# Substitutions in a minibinder against DNA polymerase epsilon subunit 3

The target was DNA polymerase epsilon subunit 3 from Taeniidae.

Target sequence: MVSREARSALSKAASSFVLCVTSMASIHCEAGKRKTLAASDVIGALRDMQFGHFESPLLQFLESYRELTAAKKASKRSLTSTGEASGMTEDMDESM

Starting binder sequence: SDELFALYMRSGNPEVKKILAYALNGKIDGVENIVKHKTGDDEDELEEIIALILSALRLSGALEDFSEEEYDEMLSDVIDDVLEELEALAQ

Predicted complex (target, then binder):
Amino acid sequence: MVSREARSALSKAASSFVLCVTSMASIHCEAGKRKTLAASDVIGALRDMQFGHFESPLLQFLESYRELTAAKKASKRSLTSTGEASGMTEDMDESM
Amino acid sequence: SDELFALYMRSGNPEVKKILAYALNGKIDGVENIVKHKTGDDEDELEEIIALILSALRLSGALEDFSEEEYDEMLSDVIDDVLEELEALAQ
């Protein structure tokens, strides 16, 4: 059901939604006297935006995301160390 | 904007409609102060926050027809858009 035009519109909607949520999350961040947005601020914003029922699955996603990201960095570093060995190549870049 | 509104009007899923309504009425002025204080050094944390918000979009059902590859491309594009906004505000 999703056309190419709908995919493009959804991508623009995603960018706008991210900015909207981070704008509302800044209220939570400022209330905590912090300068850097945290995941808890985003969860609080989503709760205020009537998406409180997403909180549990979002927290589960966050835990999995952090594990996956850490595993990717460890795996990439291991492959780099095995391949080149002279290495200070602990952190190559954001290759995904 | 007209494409986004058309998508909103034809969406039958109430969760998706709520997200699209926010996207249509989104105002980023309040983010400027927080975003201005973030540096490029915090990209991993910012990417995590964007991924979290896009996961909410996914939970709504808006992305049910996306493959994992299409979702990853959208995530990368959104991250780039937000980083461009950060650079513009830092000037």

All structures and binding effects described here were predicted by computation, and none was measured.

## Trial 1: I28V + H37K + S55A

In the starting binder, loop residue Ile28 rested on the target's Leu19, His37 in helix 3 grazed target Lys35, and Ser55 in helix 4 lay against target Phe61.

The variant came out about level in the prediction, so the starting design remained the incumbent. Lys37 reached the target's Cys29 and Lys35, and Ala55 kept Phe61, but the shorter Val28 only brushed Leu19. Gains and losses may have cancelled.

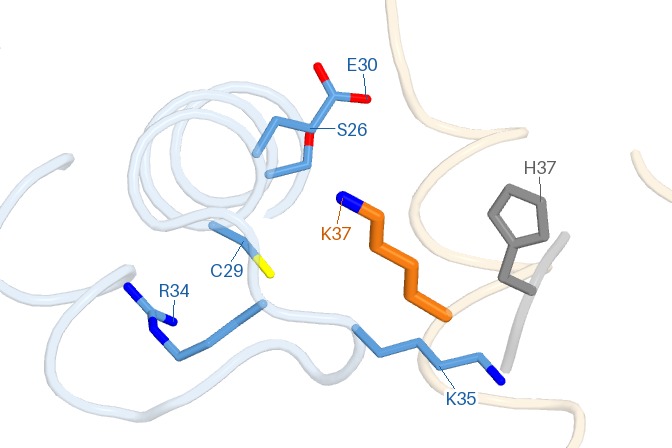
H37K near target Cys29, Glu30 and Lys35, with the old side chain in gray, the new one in orange and target residues in blue. Throughout, dashed lines are the polar contacts of just the one model drawn; the text goes by what most predictions agree on, which may be fewer bonds.

## Trial 2: I19Y + A23I + D65I

In binder helix 2, Ile19 sat against the target's Phe17 and Phe51, while Ala23 touched target Ala13 and hydrogen-bonded through its backbone to Ser16. Loop residue Asp65 met target Val2.

The prediction put this design far behind. Ile65 added target Leu10, but Tyr19 lost Phe51, Ile23 lost the hydrogen bond, and the binder's Tyr22 came off both phenylalanines. The larger side chains probably crowded helix 2 out of position.

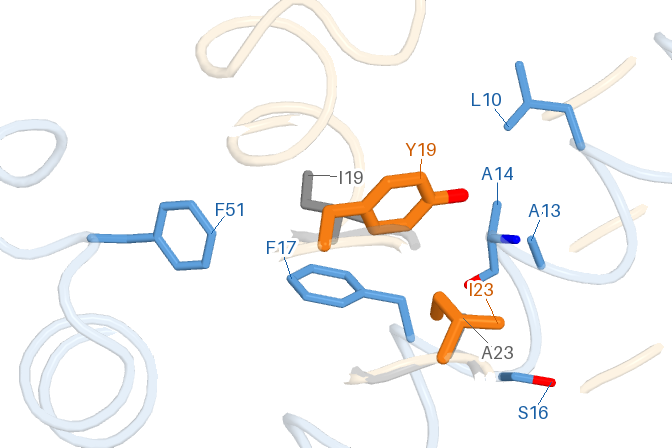
I19Y and A23I beside target Ala13, Ser16, Phe17 and Phe51.

## Trial 3: E3Y + Y22M + E48Y

Binder Glu3 skimmed the target's Ala9, and Tyr22 covered target Phe17, Cys20, Met49 and Phe51, hydrogen-bonding to the Met49 backbone. In helix 4, Glu48 lay along target Leu62, Tyr65 and Arg66, forming a salt bridge with the arginine.

These substitutions came out far behind in the prediction. Tyr3 settled on target Ala9, and Tyr48 traded the salt bridge for a hydrogen bond to target Thr69. Met22 held no lasting contact, making loss of the broad aromatic ring a likely cause.

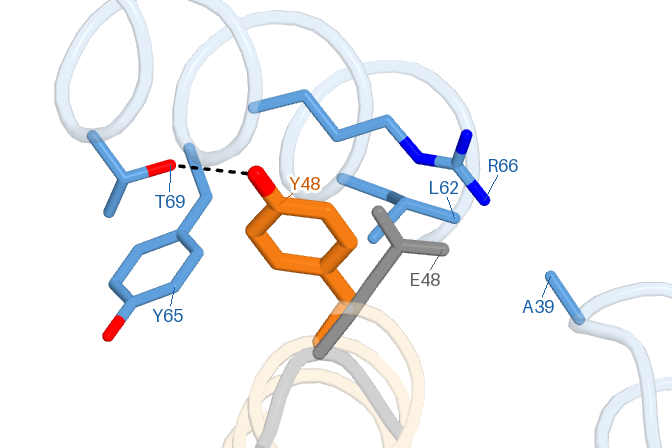
E48Y among target Leu62, Tyr65, Arg66 and Thr69.

## Trial 4: E3R + A51E + L54G

Binder Glu3 had only slight contact with target Ala9. In helix 4, Ala51 nestled against the target's Phe61 and Tyr65, and Leu54 brushed target Ala14 and Val18.

The design fell behind in the prediction. Arg3 formed a salt bridge with target Glu5, but Glu51 placed a charge against the aromatic rings and Gly54 lost touch with the target. Partly burying a carboxylate and loosening a helix with glycine could each have been costly.

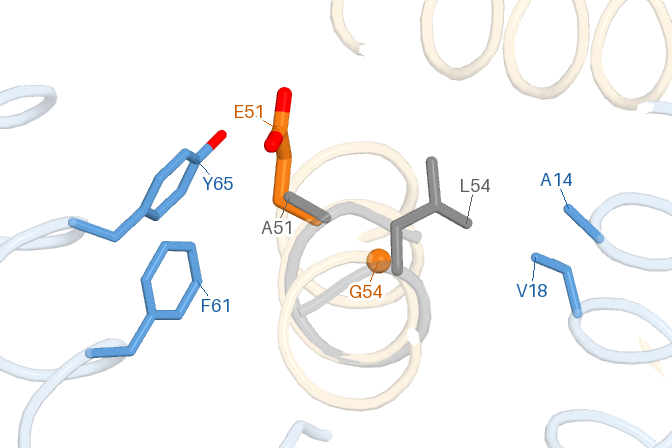
A51E and L54G with target Ala14, Val18, Phe61 and Tyr65.

## Trial 5: E15R + I19V + I49M

In binder helix 2, Glu15 hydrogen-bonded to target His53, and Ile19 leaned on target Phe17 and Phe51. Ile49 in helix 4 met the target's Leu37, Ala38 and Val42.

In the prediction, the variant finished behind the incumbent. Val19 and Met49 kept the same partners, while Arg15 left His53 for target Phe54. The binder's Lys18 also lost its hydrogen bond to the backbone of target Gln50, so a looser helix 2 may have contributed.

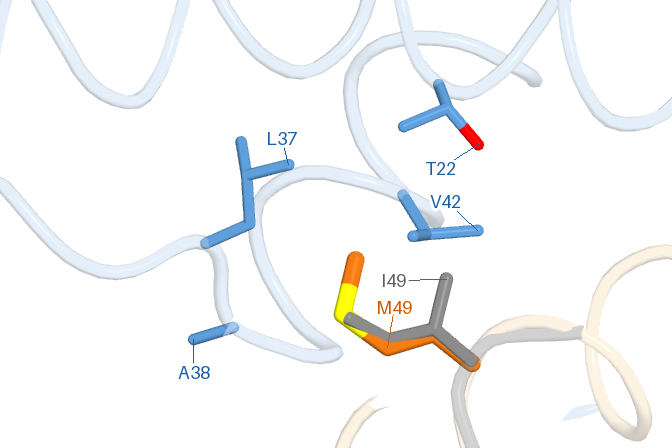
I49M beside target Leu37, Ala38 and Val42.

## Trial 6: D65L + F66Q + M74Y

In the binder loop after helix 4, Asp65 touched target Val2 and Phe66 lay on target Arg7 and Leu10. Met74 in helix 5 rested on the target's Leu10 and Ser11.

This set came out behind in the prediction. Tyr74 extended its reach to Arg7, but Leu65 and Gln66 both disengaged. Polar glutamine was probably a poor stand-in for a ring shielding the target's Leu10.

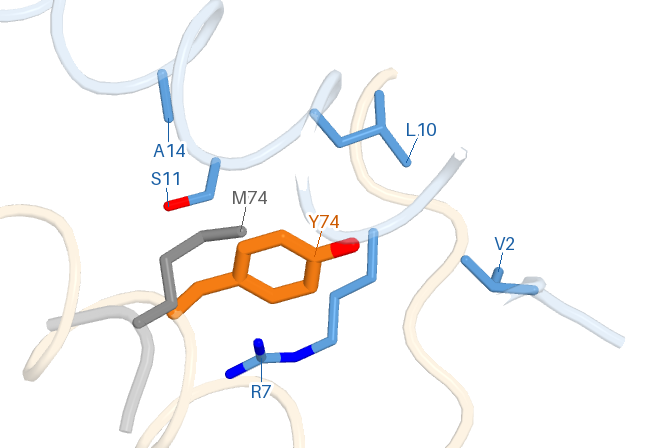
M74Y against target Arg7, Leu10 and Ser11.

## Trial 7: K38V + I53T + A56K

Lys38 in binder helix 3 grazed target Thr36. In helix 4, Ile53 sat among the target's Phe17, Val18, Val21 and Val42, and Ala56 faced target Leu46, Phe54 and Leu58.

The prediction left the variant far behind. Val38 remained peripheral, Thr53 lost target Val42, and Lys56 added target Phe51. A hydroxyl and a positive charge now sat in a hydrophobic groove, where shedding their water was probably expensive.

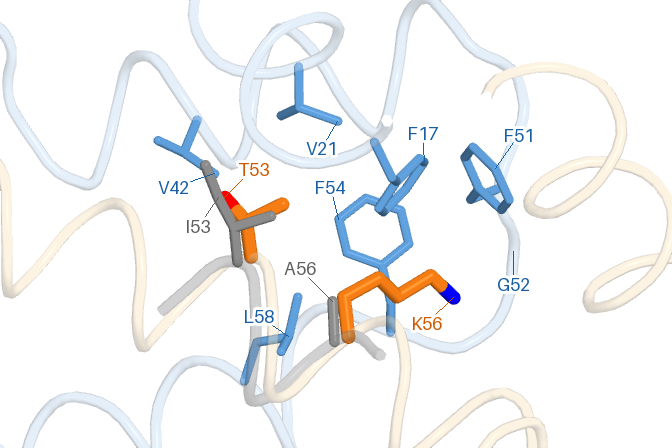
I53T and A56K amid target Phe17, Val21, Val42, Phe51, Phe54 and Leu58.

## Trial 8: E15R + L52M + L59Q

Binder Glu15 held a hydrogen bond to target His53. Along helix 4, Leu52 fitted among the target's Ala39, Val42, Ile43 and Leu58, and Leu59 covered target Phe54, Pro57 and Leu58.

Together the substitutions came out far behind in the prediction. Arg15 found no stable partner and Gln59 retained only Phe54. Met52 kept its neighbours, though a flexible chain may have filled the pocket less well. The contacts did not single out a cause.

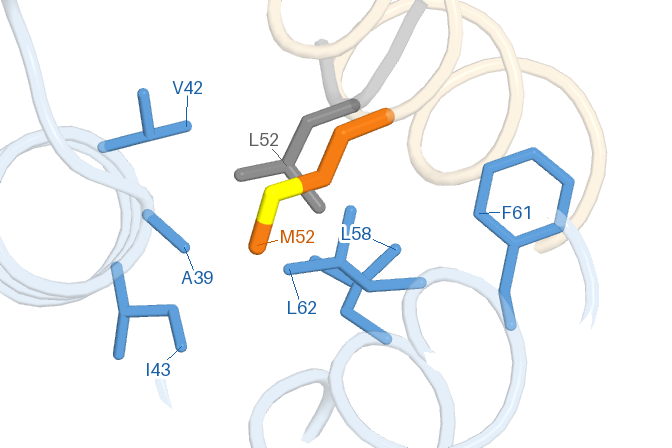
L52M among target Ala39, Val42, Ile43 and Leu58.

## Trial 9: I34L + H37K + D41M

In binder helix 3, Ile34 and His37 only brushed the target's Leu37 and Lys35, respectively. Asp41, in the following loop, had no persistent target contact.

This design came out ahead in the prediction and became the incumbent, carrying all three substitutions forward. Leu34 lay on the target's Thr22, Ser23 and Ser26, and Met41 on its Thr36 and Leu37. Lys37 touched target Cys29, Lys35 and Leu37, formed a salt bridge with Glu30 and hydrogen-bonded to the Arg34 backbone.

Engaging this little-used surface probably explained the gain. H37K had brought no net advance with different partners in trial 1, so the lysine may have needed its new neighbours.

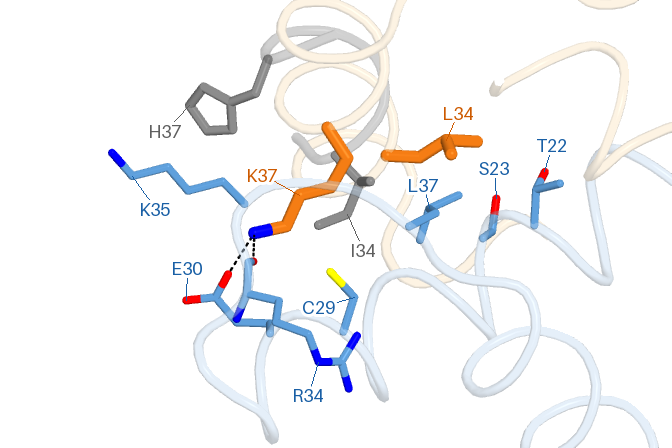
H37K and I34L with target Thr22, Ser23, Cys29, Glu30, Arg34 and Lys35.

## Trial 10: N33L + L54M + A56L

Asn33 in binder helix 3 skimmed the target's Ser26, Ile27 and Glu30. In helix 4, Leu54 grazed target Ala14 and Val18, and Ala56 touched target Phe54 and Leu58.

The prediction placed the variant ahead, and it took over as incumbent with all three substitutions. Leu33 pressed against the residues asparagine had skimmed, Met54 settled on target Ala14, and Leu56 reached the target's Phe17, Leu46, Phe51 and Phe54. Unlike the lysine of trial 7, leucine could fill that pocket without burying a charge. This plausibly helped, although no substitution was tested alone.

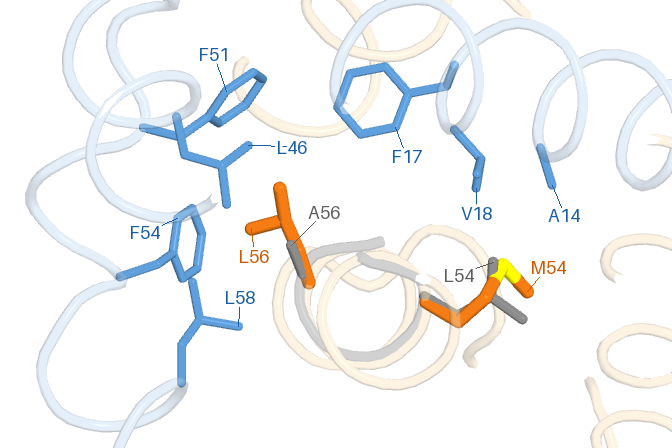
A56L and L54M with target Ala14, Phe17, Leu46, Phe51 and Phe54.

## Trial 11: D29I + S60A + A62L

These binder residues all made only glancing contacts: Asp29 with the target's Ser23, Met24 and Ile27, Ser60 with its Phe54, and Ala62 with its Leu10.

The result was roughly a tie in the prediction, and the incumbent stayed. Ile29 made a backbone hydrogen bond to target Ser23, Leu62 rested on Leu10, and Ala60 remained marginal. Lost contacts with target Val2 and Lys35 may have offset these additions.

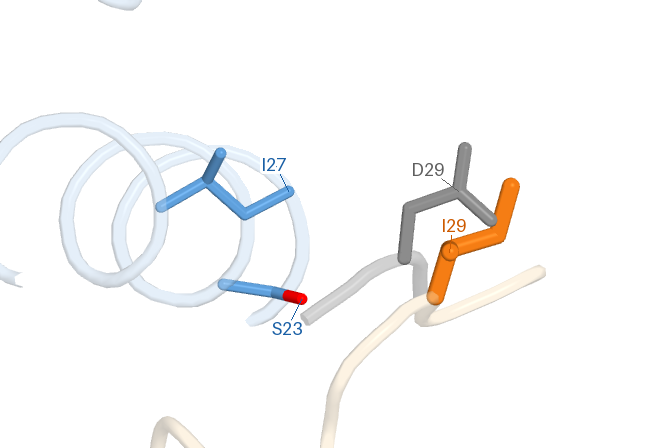
D29I near target Ser23 and Ile27.

## Trial 12: E15Y + S55A + L59R

Binder Glu15 hydrogen-bonded to target His53 and lay against Phe54. Ser55 touched target Phe61, and Leu59 spanned the target's Phe54, Pro57 and Leu58.

The variant drew about level in the prediction and was not kept. Tyr15 gave up His53 but lay on target Phe51 and Phe54, Ala55 kept Phe61, and Arg59 retained Phe54 and Pro57. Aromatic packing may have replaced the hydrogen bond, while arginine's long chain partly mimicked leucine.

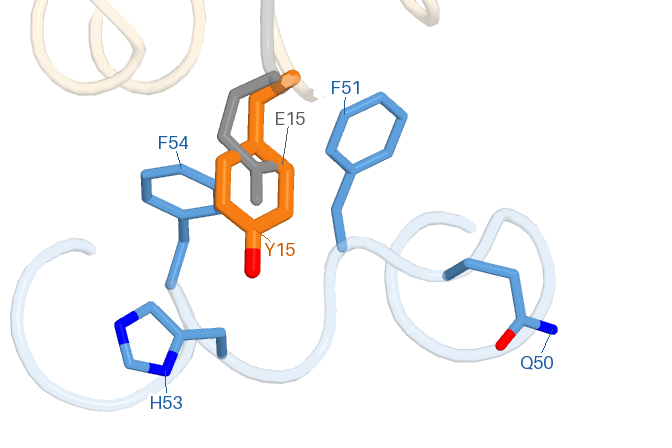
E15Y beside target Phe51, His53 and Phe54.

## Trial 13: L33F + A51L + A62P

Binder Leu33 rested on the target's Ser26, Ile27 and Glu30, Ala51 sat against target Phe61 and Tyr65, and loop residue Ala62 brushed target Leu10.

The design landed far behind in the prediction. Phe33 lost Ile27, and neighbouring binder Leu34 came off target Ser23. Leu51 and Pro62 found no new partners. Extra bulk at 33 or 51, or a proline-stiffened loop, could have disturbed the fit.

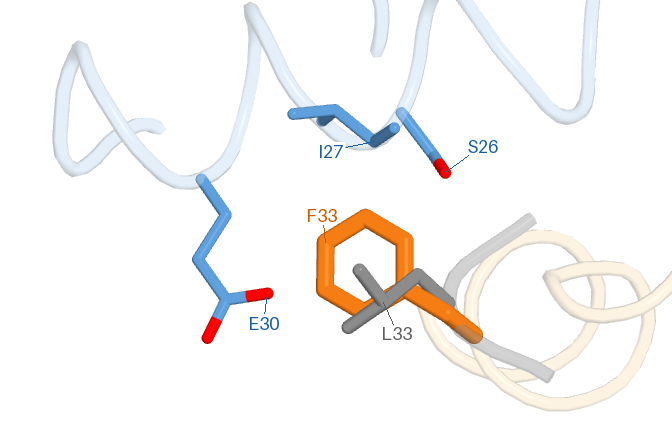
L33F near target Ser26, Ile27 and Glu30.

## Trial 14: L33D + I50P + S55E

Binder Leu33 covered the target's Ser26, Ile27 and Glu30. Within helix 4, Ile50 leaned on target Val18 and Ser55 on target Phe61.

This combination came out behind in the prediction. Asp33 disengaged, perhaps repelled by target Glu30, while Glu55 added target Leu58. Pro50 still touched Val18, but proline lacks the amide hydrogen needed within a helix and may have strained it.

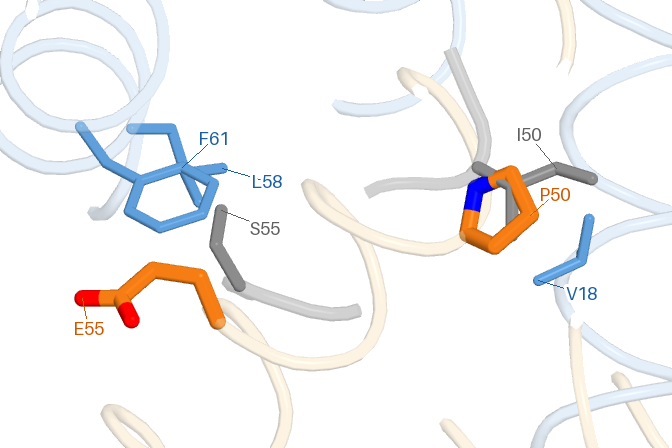
S55E and I50P with target Val18, Leu58 and Phe61.

## Trial 15: L20W + L33E + L86A

Leu20 in binder helix 2 grazed target Leu10 and Ala13, and Leu33 lay across target Ser26, Ile27 and Glu30. Leu86 in helix 5 touched the target's Leu19.

The prediction ranked the variant behind the incumbent. Trp20 spread over target Leu10, Ala13 and Ala14, but Ala86 no longer reached Leu19. Glu33 hydrogen-bonded to Ser26 while sitting close to the like-charged target Glu30. Repulsion and lost hydrophobic cover probably outweighed the new contacts.

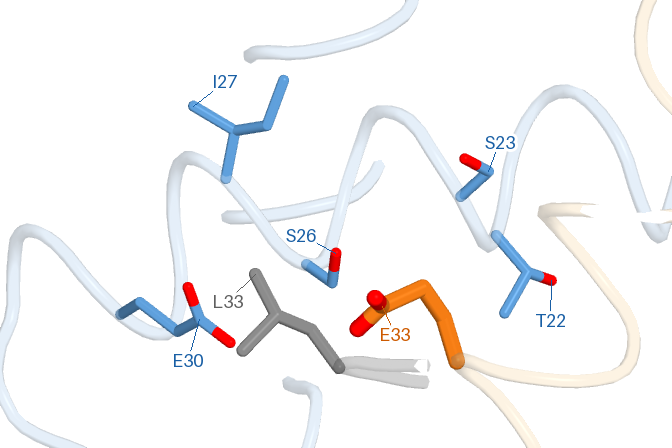
L33E beside target Ser23, Ser26 and Glu30.

## Trial 16: K18S + I19S + E47Q

Binder Lys18 hydrogen-bonded to the backbone of target Gln50 and lay on Phe51. Ile19 touched the target's Phe17 and Phe51, and Glu47 in helix 4 skimmed target Tyr65.

These changes came out far behind in the prediction. Ser18 lost steady contact, Ser19 merely brushed target Asp48 and Gln50, and Gln47 stayed peripheral. The small, polar serines probably could not hold helix 2 on the aromatic patch.

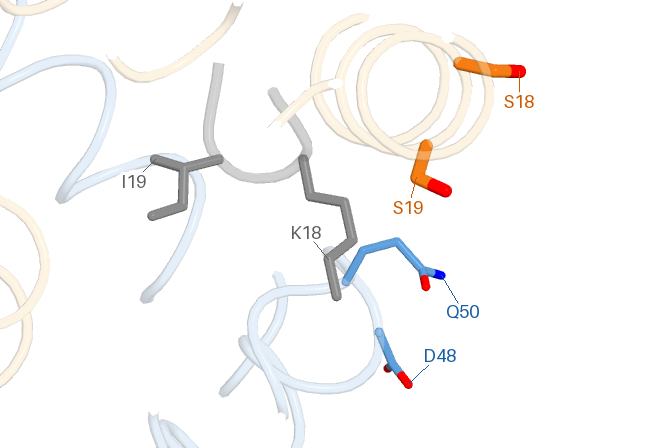
I19S and K18S near target Asp48 and Gln50, with the old binder laid onto the new pose.

## Trial 17: K18Y + I49M + S60L

Binder Lys18 engaged the target's Gln50 backbone and Phe51. Ile49 sat on target Ala38 and Val42, and Ser60 grazed target Phe54.

The variant trailed far behind in the prediction. Tyr18 moved its hydrogen bond to the backbone of target Met49, Met49 of the binder exchanged target Ala38 for Ala39, and Leu60 rested on Phe54. Binder Ala23 lost its bond to target Ser16, hinting at a shifted helix 2, but the contacts explained little of so large a drop.

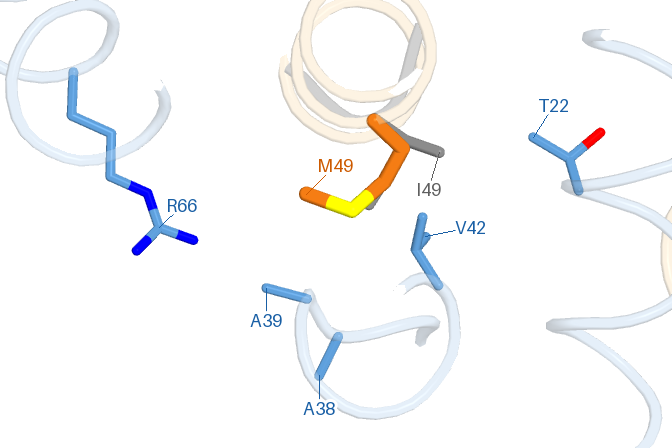
I49M with target Ala38, Ala39 and Val42.

## Trial 18: R10I + G30H + S55D

Arg10 in binder helix 1 made no lasting target contact. Loop residue Gly30 skimmed the target's Ser23, Ser26 and Ile27, and Ser55 touched target Phe61.

The prediction showed essentially no change, and the incumbent stood. Ile10 remained unengaged, His30 met target Ile27, and Asp55 touched target Leu58 and Phe61. These positions were probably exposed enough to accept different chemistry.

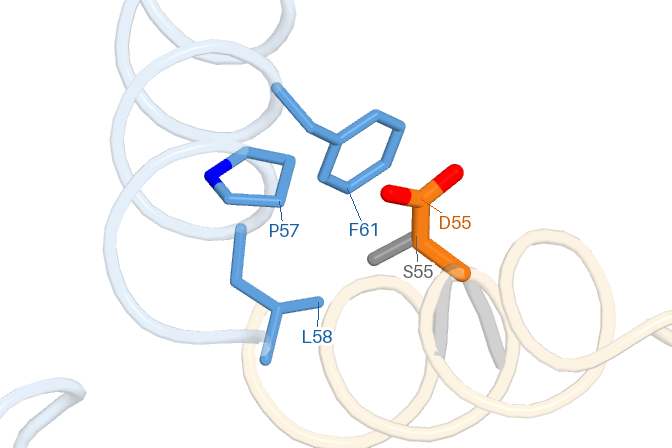
S55D beside target Pro57, Leu58 and Phe61.

## The final design

The best design was the one from trial 10, carrying N33L + I34L + H37K + D41M + L54M + A56L. It came out far ahead of the starting binder in the prediction, with a confidently modelled interface.

Final binder sequence: SDELFALYMRSGNPEVKKILAYALNGKIDGVELLVKKKTGMDEDELEEIIALIMSLLRLSGALEDFSEEEYDEMLSDVIDDVLEELEALAQ

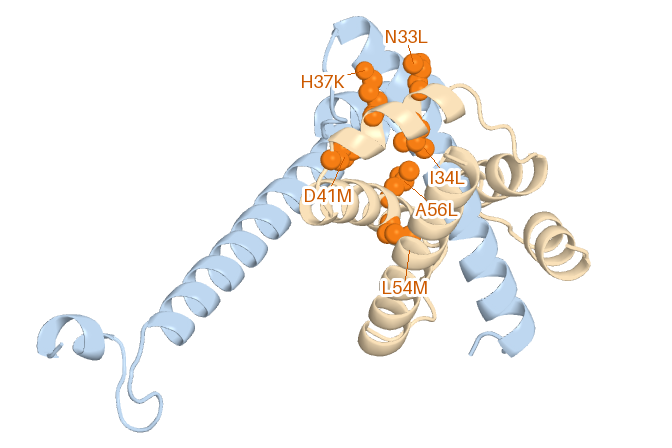
The whole final complex, with the target in pale blue, the binder in pale orange and side chains that differ from the start as orange spheres.

## What the target wants from a binder

Because substitutions came in groups, these preferences are inferences. The predictions favored an uncharged, hydrophobic face on binder helix 4, with Ile49, Leu52, Ile53 and Leu56 filling the groove lined by the target's Phe17, Val18, Val42, Leu46, Phe51, Phe54 and Leu58. Beside it, they favored a small Ala51 against target Phe61 and Tyr65, and Met54 on target Ala14.

On binder helix 2, the predictions favored the long, hydrogen-bonding Lys18, the branched Ile19 and the aromatic Tyr22 around target Phe17 and Phe51. Binder Phe66 and Met74 supplied hydrophobic cover for target Leu10.

The predicted gains also involved extending the interface: binder Leu33 and Leu34 along the target helix from Thr22 to Glu30, a positive Lys37 paired with target Glu30, and Met41 on the target's Thr36 and Leu37. Binder positions 10, 29, 30 and 55 appeared more tolerant.

The predictions disfavored designs with polar or charged residues in the groove, acids at binder position 33, glycine or proline within helix 4, or extra bulk at binder positions 19, 23 and 51. New contacts tended to accompany better predicted binding when they filled available space and left helix 2 in place.